The starting design is an 80-residue helical minibinder, modelled against the transcriptional regulator MraZ from Eubacteriales. Its first two helices lie against the target's C-terminal region, while the third and fourth reach across to a loop, a strand and neighbouring helices.

The target sequence is: MYFFGKYNHQMDAKGRLRIPCKLKSALGSDFIVSRGVGGCLFIFAPDKIEEIQRKLASIPFGDKQNQKTARTFFASIDQPEEDNQGRFILDPSLRKFADIKKGVVFVGVGNRIELWSEERWNEYNNLDNPEAFDEAFVDLEKYGV

The starting binder is: GRERRQRLRRIFRLLQYLYVTDRPMFRWIFSKAVRNFDDEDFRIIKEFMDELAAAGDFDLYLEMLRIANRQEGWRRLFGQ

On binder helix 1, Ile11 and Leu14 meet a nonpolar surface formed by target Phe133, Ala136, Phe137, Leu140 and Tyr143, and Arg10 pairs with target Asp139. Farther along, binder Leu52 touches target Val37, and binder Phe58 sits among target Ile52, Leu56, Ala70 and Phe73. All structures and binding outcomes here are computed, with no measurements behind them. Each variant is compared with the baseline, the best design so far.

Does R9F weaken or strengthen the binder's association with the target? It is predicted to strengthen it. Binder Arg9, on helix 1, only grazes the target, whereas phenylalanine settles against target Val37, Gly38, Trp116, Tyr124 and Leu127. A flat, nonpolar ring probably suits this largely hydrophobic patch better than a charged chain. Binder Arg2, Gln6 and Phe12 gain contacts too, and the swap joins the baseline.

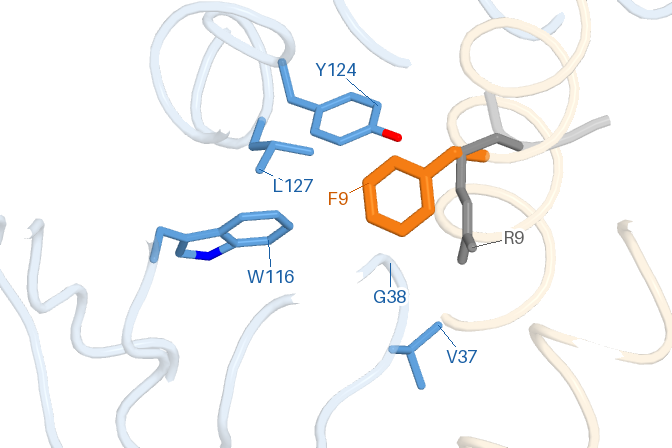
R9F beside target Val37, Gly38, Trp116, Tyr124 and Leu127, with the old side chain gray, the new one orange and target residues blue. These views use one predicted model apiece and draw its polar contacts as dashes; some don't hold up in repeat predictions, and the text doesn't count them.

Does the F58I variant bind less or more avidly than the baseline? About equally, by prediction. On binder helix 4, isoleucine keeps the contact with target Leu56 but trades Ile52, Thr69, Ala70 and Phe73 for Lys55 and Ile59. One hydrophobic fit seems to substitute for another, and Phe58 stays.

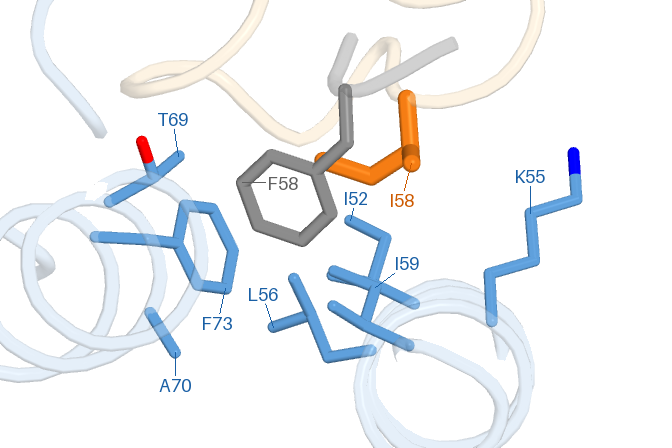
F58I among target Ile52, Lys55, Leu56, Ile59 and Phe73.

Is R2P predicted to strengthen or weaken binding? Neither; it stays about the same. Proline removes the salt bridge from binder Arg2, at the start of helix 1, to target Glu123, which suggests that this ion pair contributes little. The baseline keeps arginine.

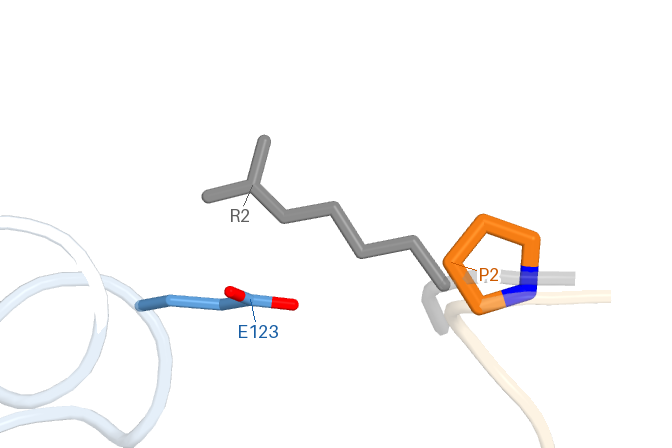
R2P near target Glu123.

What does R13K do to the association? It weakens it in the model. On binder helix 1, lysine preserves Arg13's salt bridge to target Glu114 but loses its contact with target Leu127, and binder Arg2 and Gln6 lose packing as well. Arginine's longer reach and broader tip may be worth having even close to the positive target Arg112, so Arg13 remains.

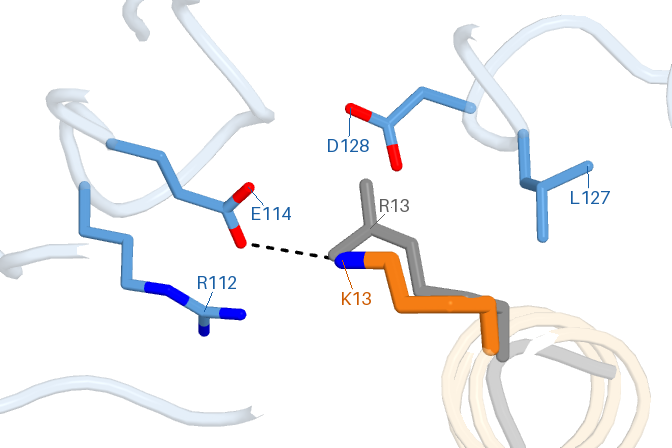
R13K with target Arg112, Glu114 and Leu127.

Is L65I a tighter or looser binder than the baseline? The two are predicted to be about level. Binder Leu65, on helix 4, only brushes target Gln65, and isoleucine makes no lasting contact, so little appears to be at stake. The swap is dropped.

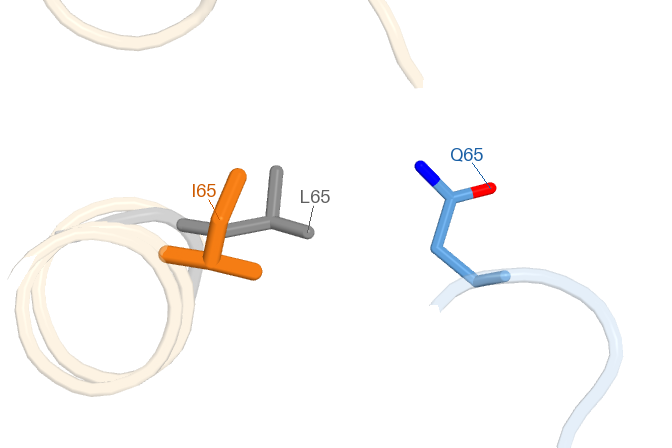
L65I near target Gln65.

Should we expect I11R to strengthen or weaken binding? It is predicted to weaken it greatly. Binder Ile11 nestles against target Asp139, Leu140 and Tyr143, and with arginine there the model finds no reliable placement for the binder. That leaves no new contacts to inspect, but forcing a long, charged side chain into a snug, mostly nonpolar site is a plausible cause. Ile11 stays.

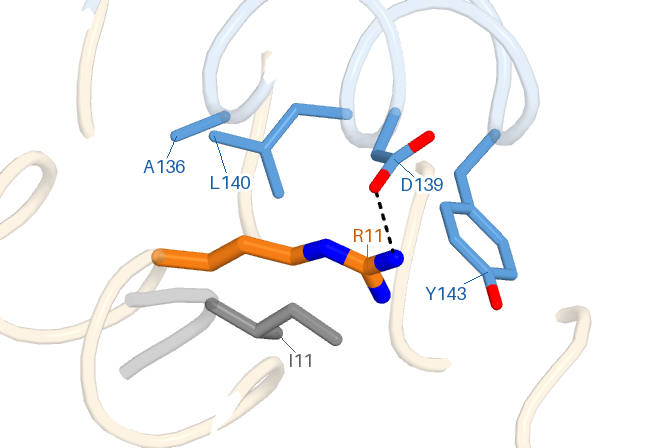
I11R with target Ala136, Asp139, Leu140 and Tyr143.

Does R7W loosen or tighten the association? It does neither, as computed. Like Arg7 on binder helix 1, tryptophan lies against target Asp139, Lys142 and Tyr143 and hydrogen-bonds to that tyrosine. It removes a positive charge beside target Lys142, but any benefit may be offset by contacts lost at binder Arg2, Gln6 and Tyr61. The baseline is unchanged.

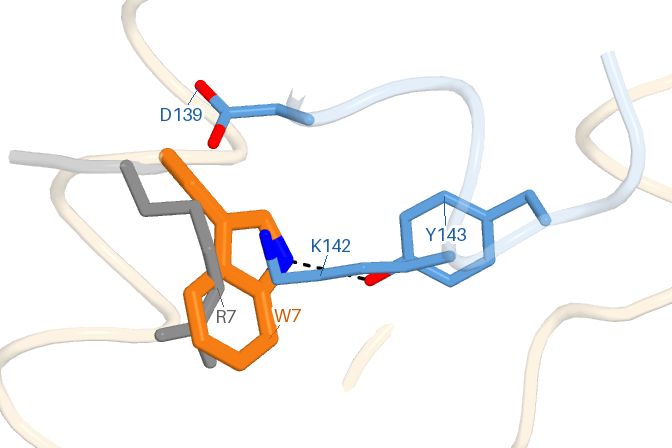
R7W against target Asp139, Lys142 and Tyr143.

Would F9V bind less or more avidly than the baseline? Less avidly, the prediction says. Valine holds none of binder Phe9's contacts around target Trp116 and Tyr124, probably because it is too short. Other contacts shift, and binder Arg13 loses its salt bridge to target Glu114. Being hydrophobic is apparently not enough here, and Phe9 is retained.

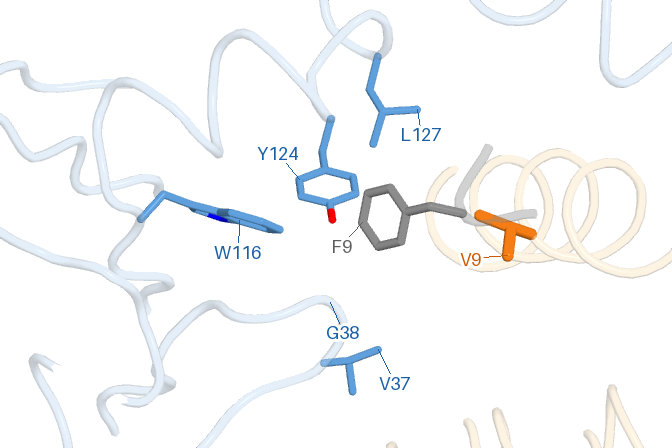
F9V beside target Val37, Trp116, Tyr124 and Leu127.

Is Y17F+G56E predicted to strengthen or weaken binding? To weaken it. Binder residue 17, on helix 1, touches target Phe133 with either ring. In a binder loop, Gly56 skims target Ile52 and Phe73, while glutamate reaches target Lys48 and forms a salt bridge with Arg112. Binder Phe58 also loses target Thr69. The contacts don't clearly explain the decline or show which swap causes it, and neither is kept.

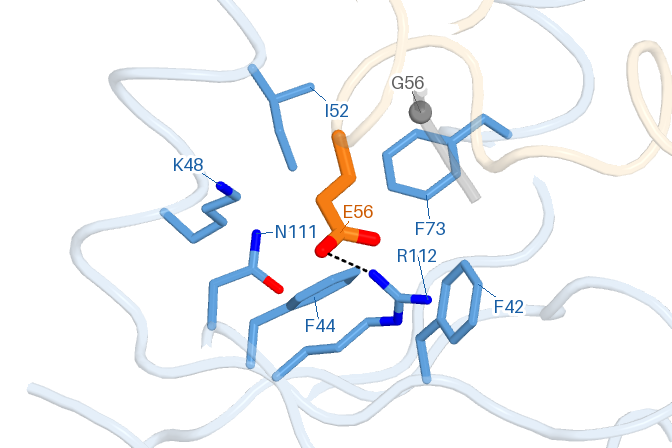
G56E among target Lys48, Ile52, Phe73 and Arg112.

How does F9R+E72P affect the association? It weakens the modelled binding. Returning binder position 9 to arginine gives up the patch around target Trp116, while position 72, on binder helix 5, has no stable target contact either way. The earlier R9F result points to the lost ring, though proline could also disturb its helix. Both swaps are discarded.

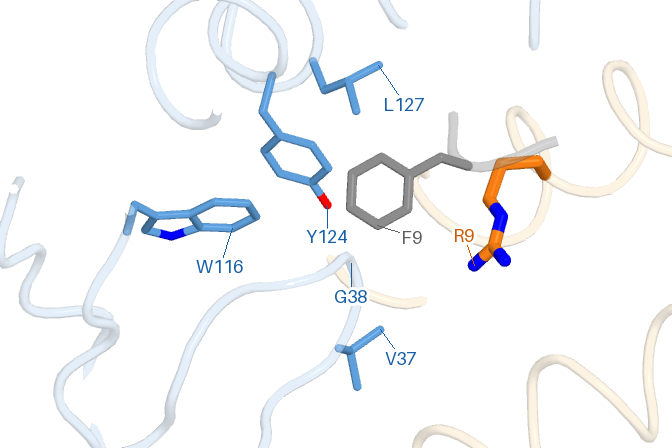
F9R beside target Val37, Trp116, Tyr124 and Leu127.

Does D57Y hold the target less or more tightly than the baseline? More tightly, by prediction. Binder Asp57 sits in a loop without a steady partner. Tyrosine rests against target Phe42, Phe44 and Arg112 and hydrogen-bonds to the arginine. A ring with a polar tip seems well matched to an aromatic patch with a charged edge, and Tyr57 is carried forward.

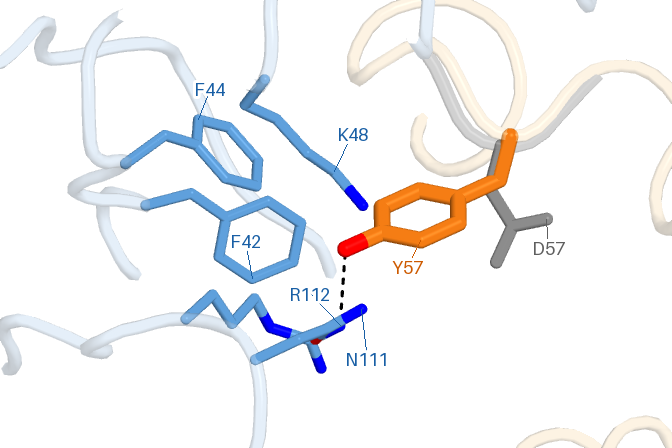
D57Y with target Phe42, Phe44 and Arg112.

Is R2Y+A33V expected to help or hurt binding? It is expected to hurt it. Binder Tyr2 replaces the salt bridge to target Glu123 with a hydrogen bond. On binder helix 2, Val33 presses on target Tyr143 where alanine made only light contact, and binder Ile29 and Lys32 lose target Val145. The extra bulk may nudge the target's tail away, but the swaps' effects can't be separated. Neither is adopted.

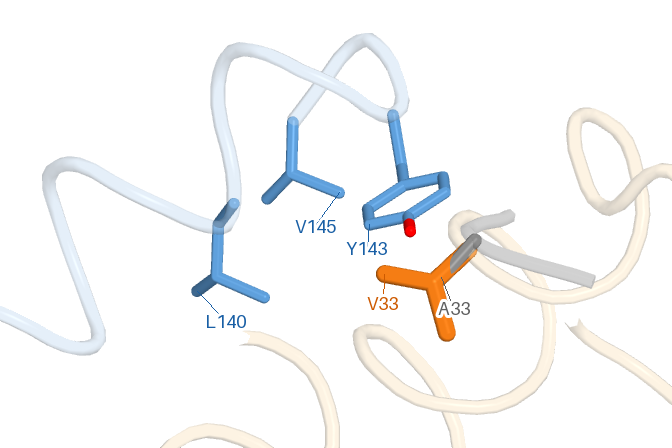
A33V near target Leu140, Tyr143 and Val145.

Does Y57Q weaken or strengthen the association? It is predicted to weaken it. Glutamine in this binder loop just grazes target Phe44, giving up tyrosine's contact with target Phe42 and its hydrogen bond to Arg112. A polar side chain alone seems a poor substitute for the ring, so Tyr57 stays.

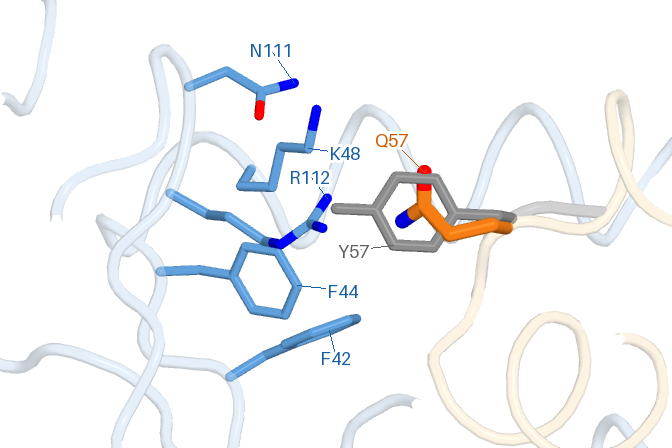
Y57Q with target Phe42, Phe44 and Arg112.

Does Q6N+L14I bind less or more avidly than the baseline? Less avidly, in the model. Both swaps are on binder helix 1. The shorter Asn6 still touches target Tyr124 but loses glutamine's hydrogen bond to the backbone of target Glu123. Ile14, branched closer to the backbone than leucine, keeps target Phe133 and Ala136 but loses Phe137. Either loss of reach could matter, and the pair is set aside.

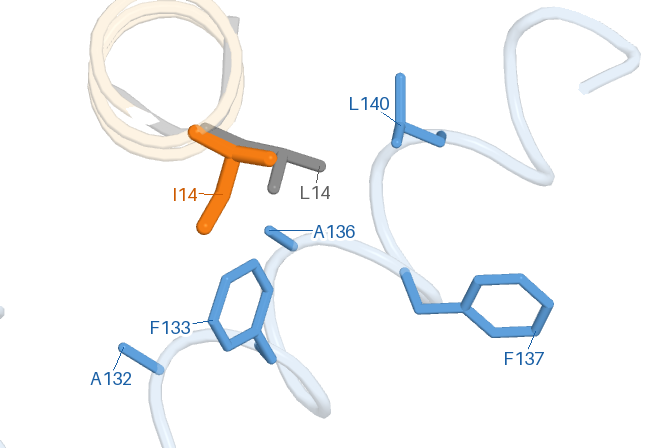
L14I against target Phe133, Ala136 and Phe137.

Is L14Y predicted to strengthen or weaken binding? Neither; it comes out much the same. Tyrosine keeps binder Leu14's contacts with target Phe133, Ala136 and Phe137 and adds Leu140, while binder Arg10 loses target Ala136. The site seems to accept a larger residue without rewarding it, so Leu14 remains.

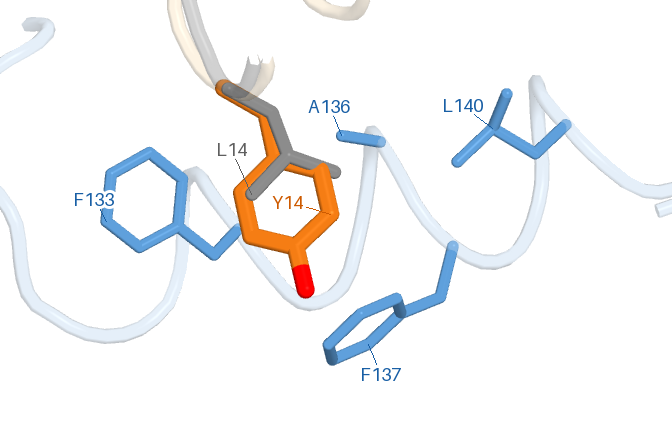
L14Y against target Phe133, Ala136, Phe137 and Leu140.

What does Q16E+E51V do to the association? It strengthens it, as computed. On binder helix 1, Gln16 hardly reaches target Arg112, whereas glutamate forms a salt bridge with it. On binder helix 3, Val51 gives up glutamate's hydrogen bond to the backbone of target Gly38 but extends its packing from target Val37 to Arg35 and Gly36. Binder Phe58 also gains contact with target Phe73. Charge pairing and closer packing could both contribute, and the two swaps enter the baseline together.

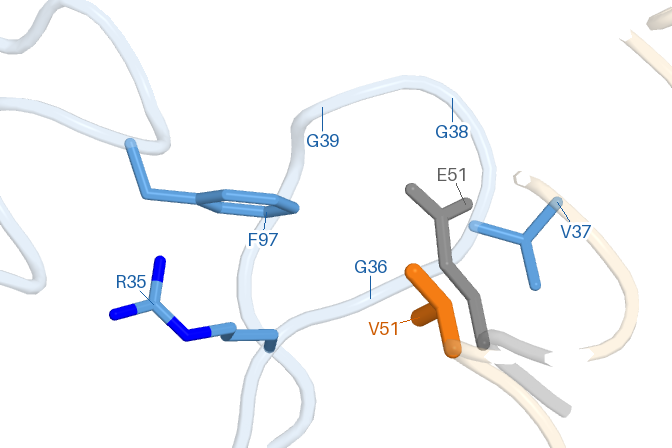
E51V beside target Arg35, Gly36, Val37 and Gly38.

Does E16R bind less or more avidly than the baseline? Far less avidly, by prediction. Binder Glu16 pairs with target Arg112, and reversing its charge leaves no trustworthy model of the complex. Repulsion is a likely reason, especially with binder Arg13 already nearby. This argues against a positive charge here, though it doesn't tell us how much of the previous gain comes from glutamate. Glu16 is kept.

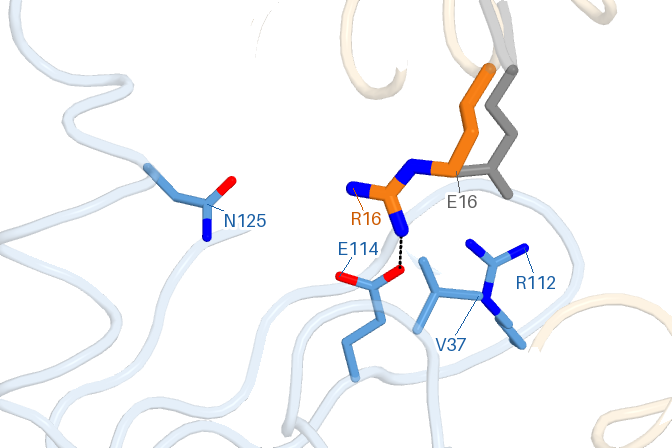
E16R with target Val37, Arg112, Glu114 and Asn125.

The best design overall carries R9F+Q16E+E51V+D57Y. It is predicted to bind far better than the starting design, and its interface is modelled with confidence.

Its sequence is: GRERRQRLFRIFRLLEYLYVTDRPMFRWIFSKAVRNFDDEDFRIIKEFMDVLAAAGYFDLYLEMLRIANRQEGWRRLFGQ

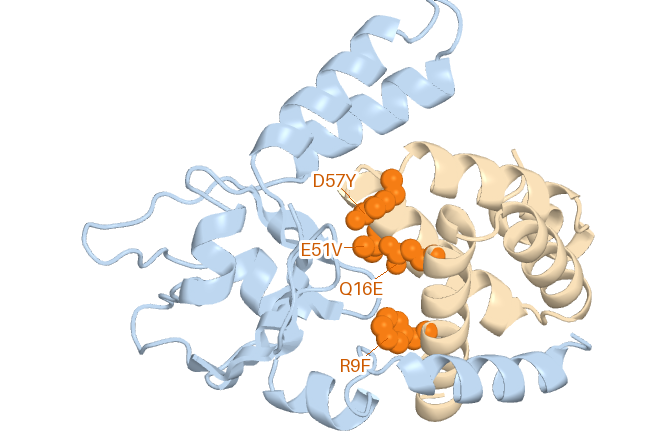
The final complex, with the target pale blue, the binder pale orange and the side chains changed by R9F+Q16E+E51V+D57Y as orange spheres.

For this target, the predictions favor a binder that covers several nonpolar patches with side chains of the right shape. They favor phenylalanine at binder position 9, against target Val37, Trp116 and Tyr124, and tyrosine at 57, against target Phe42, Phe44 and Arg112. Along the target's C-terminal helix, they favor binder Ile11 and a residue at 14 that reaches target Phe137, either leucine or tyrosine. Binder Arg13 and Glu16 complement target Glu114 and Arg112, with the gain from Glu16 seen only alongside binder Val51.

There is more latitude at binder positions 2, 7, 58 and 65, where the single swaps tried leave predicted binding about level. The changes to avoid are replacing the rings at 9 and 57 with small or polar nonaromatic side chains, shortening Arg13 to lysine and, above all, putting arginine into the nonpolar site at 11 or opposite target Arg112 at 16.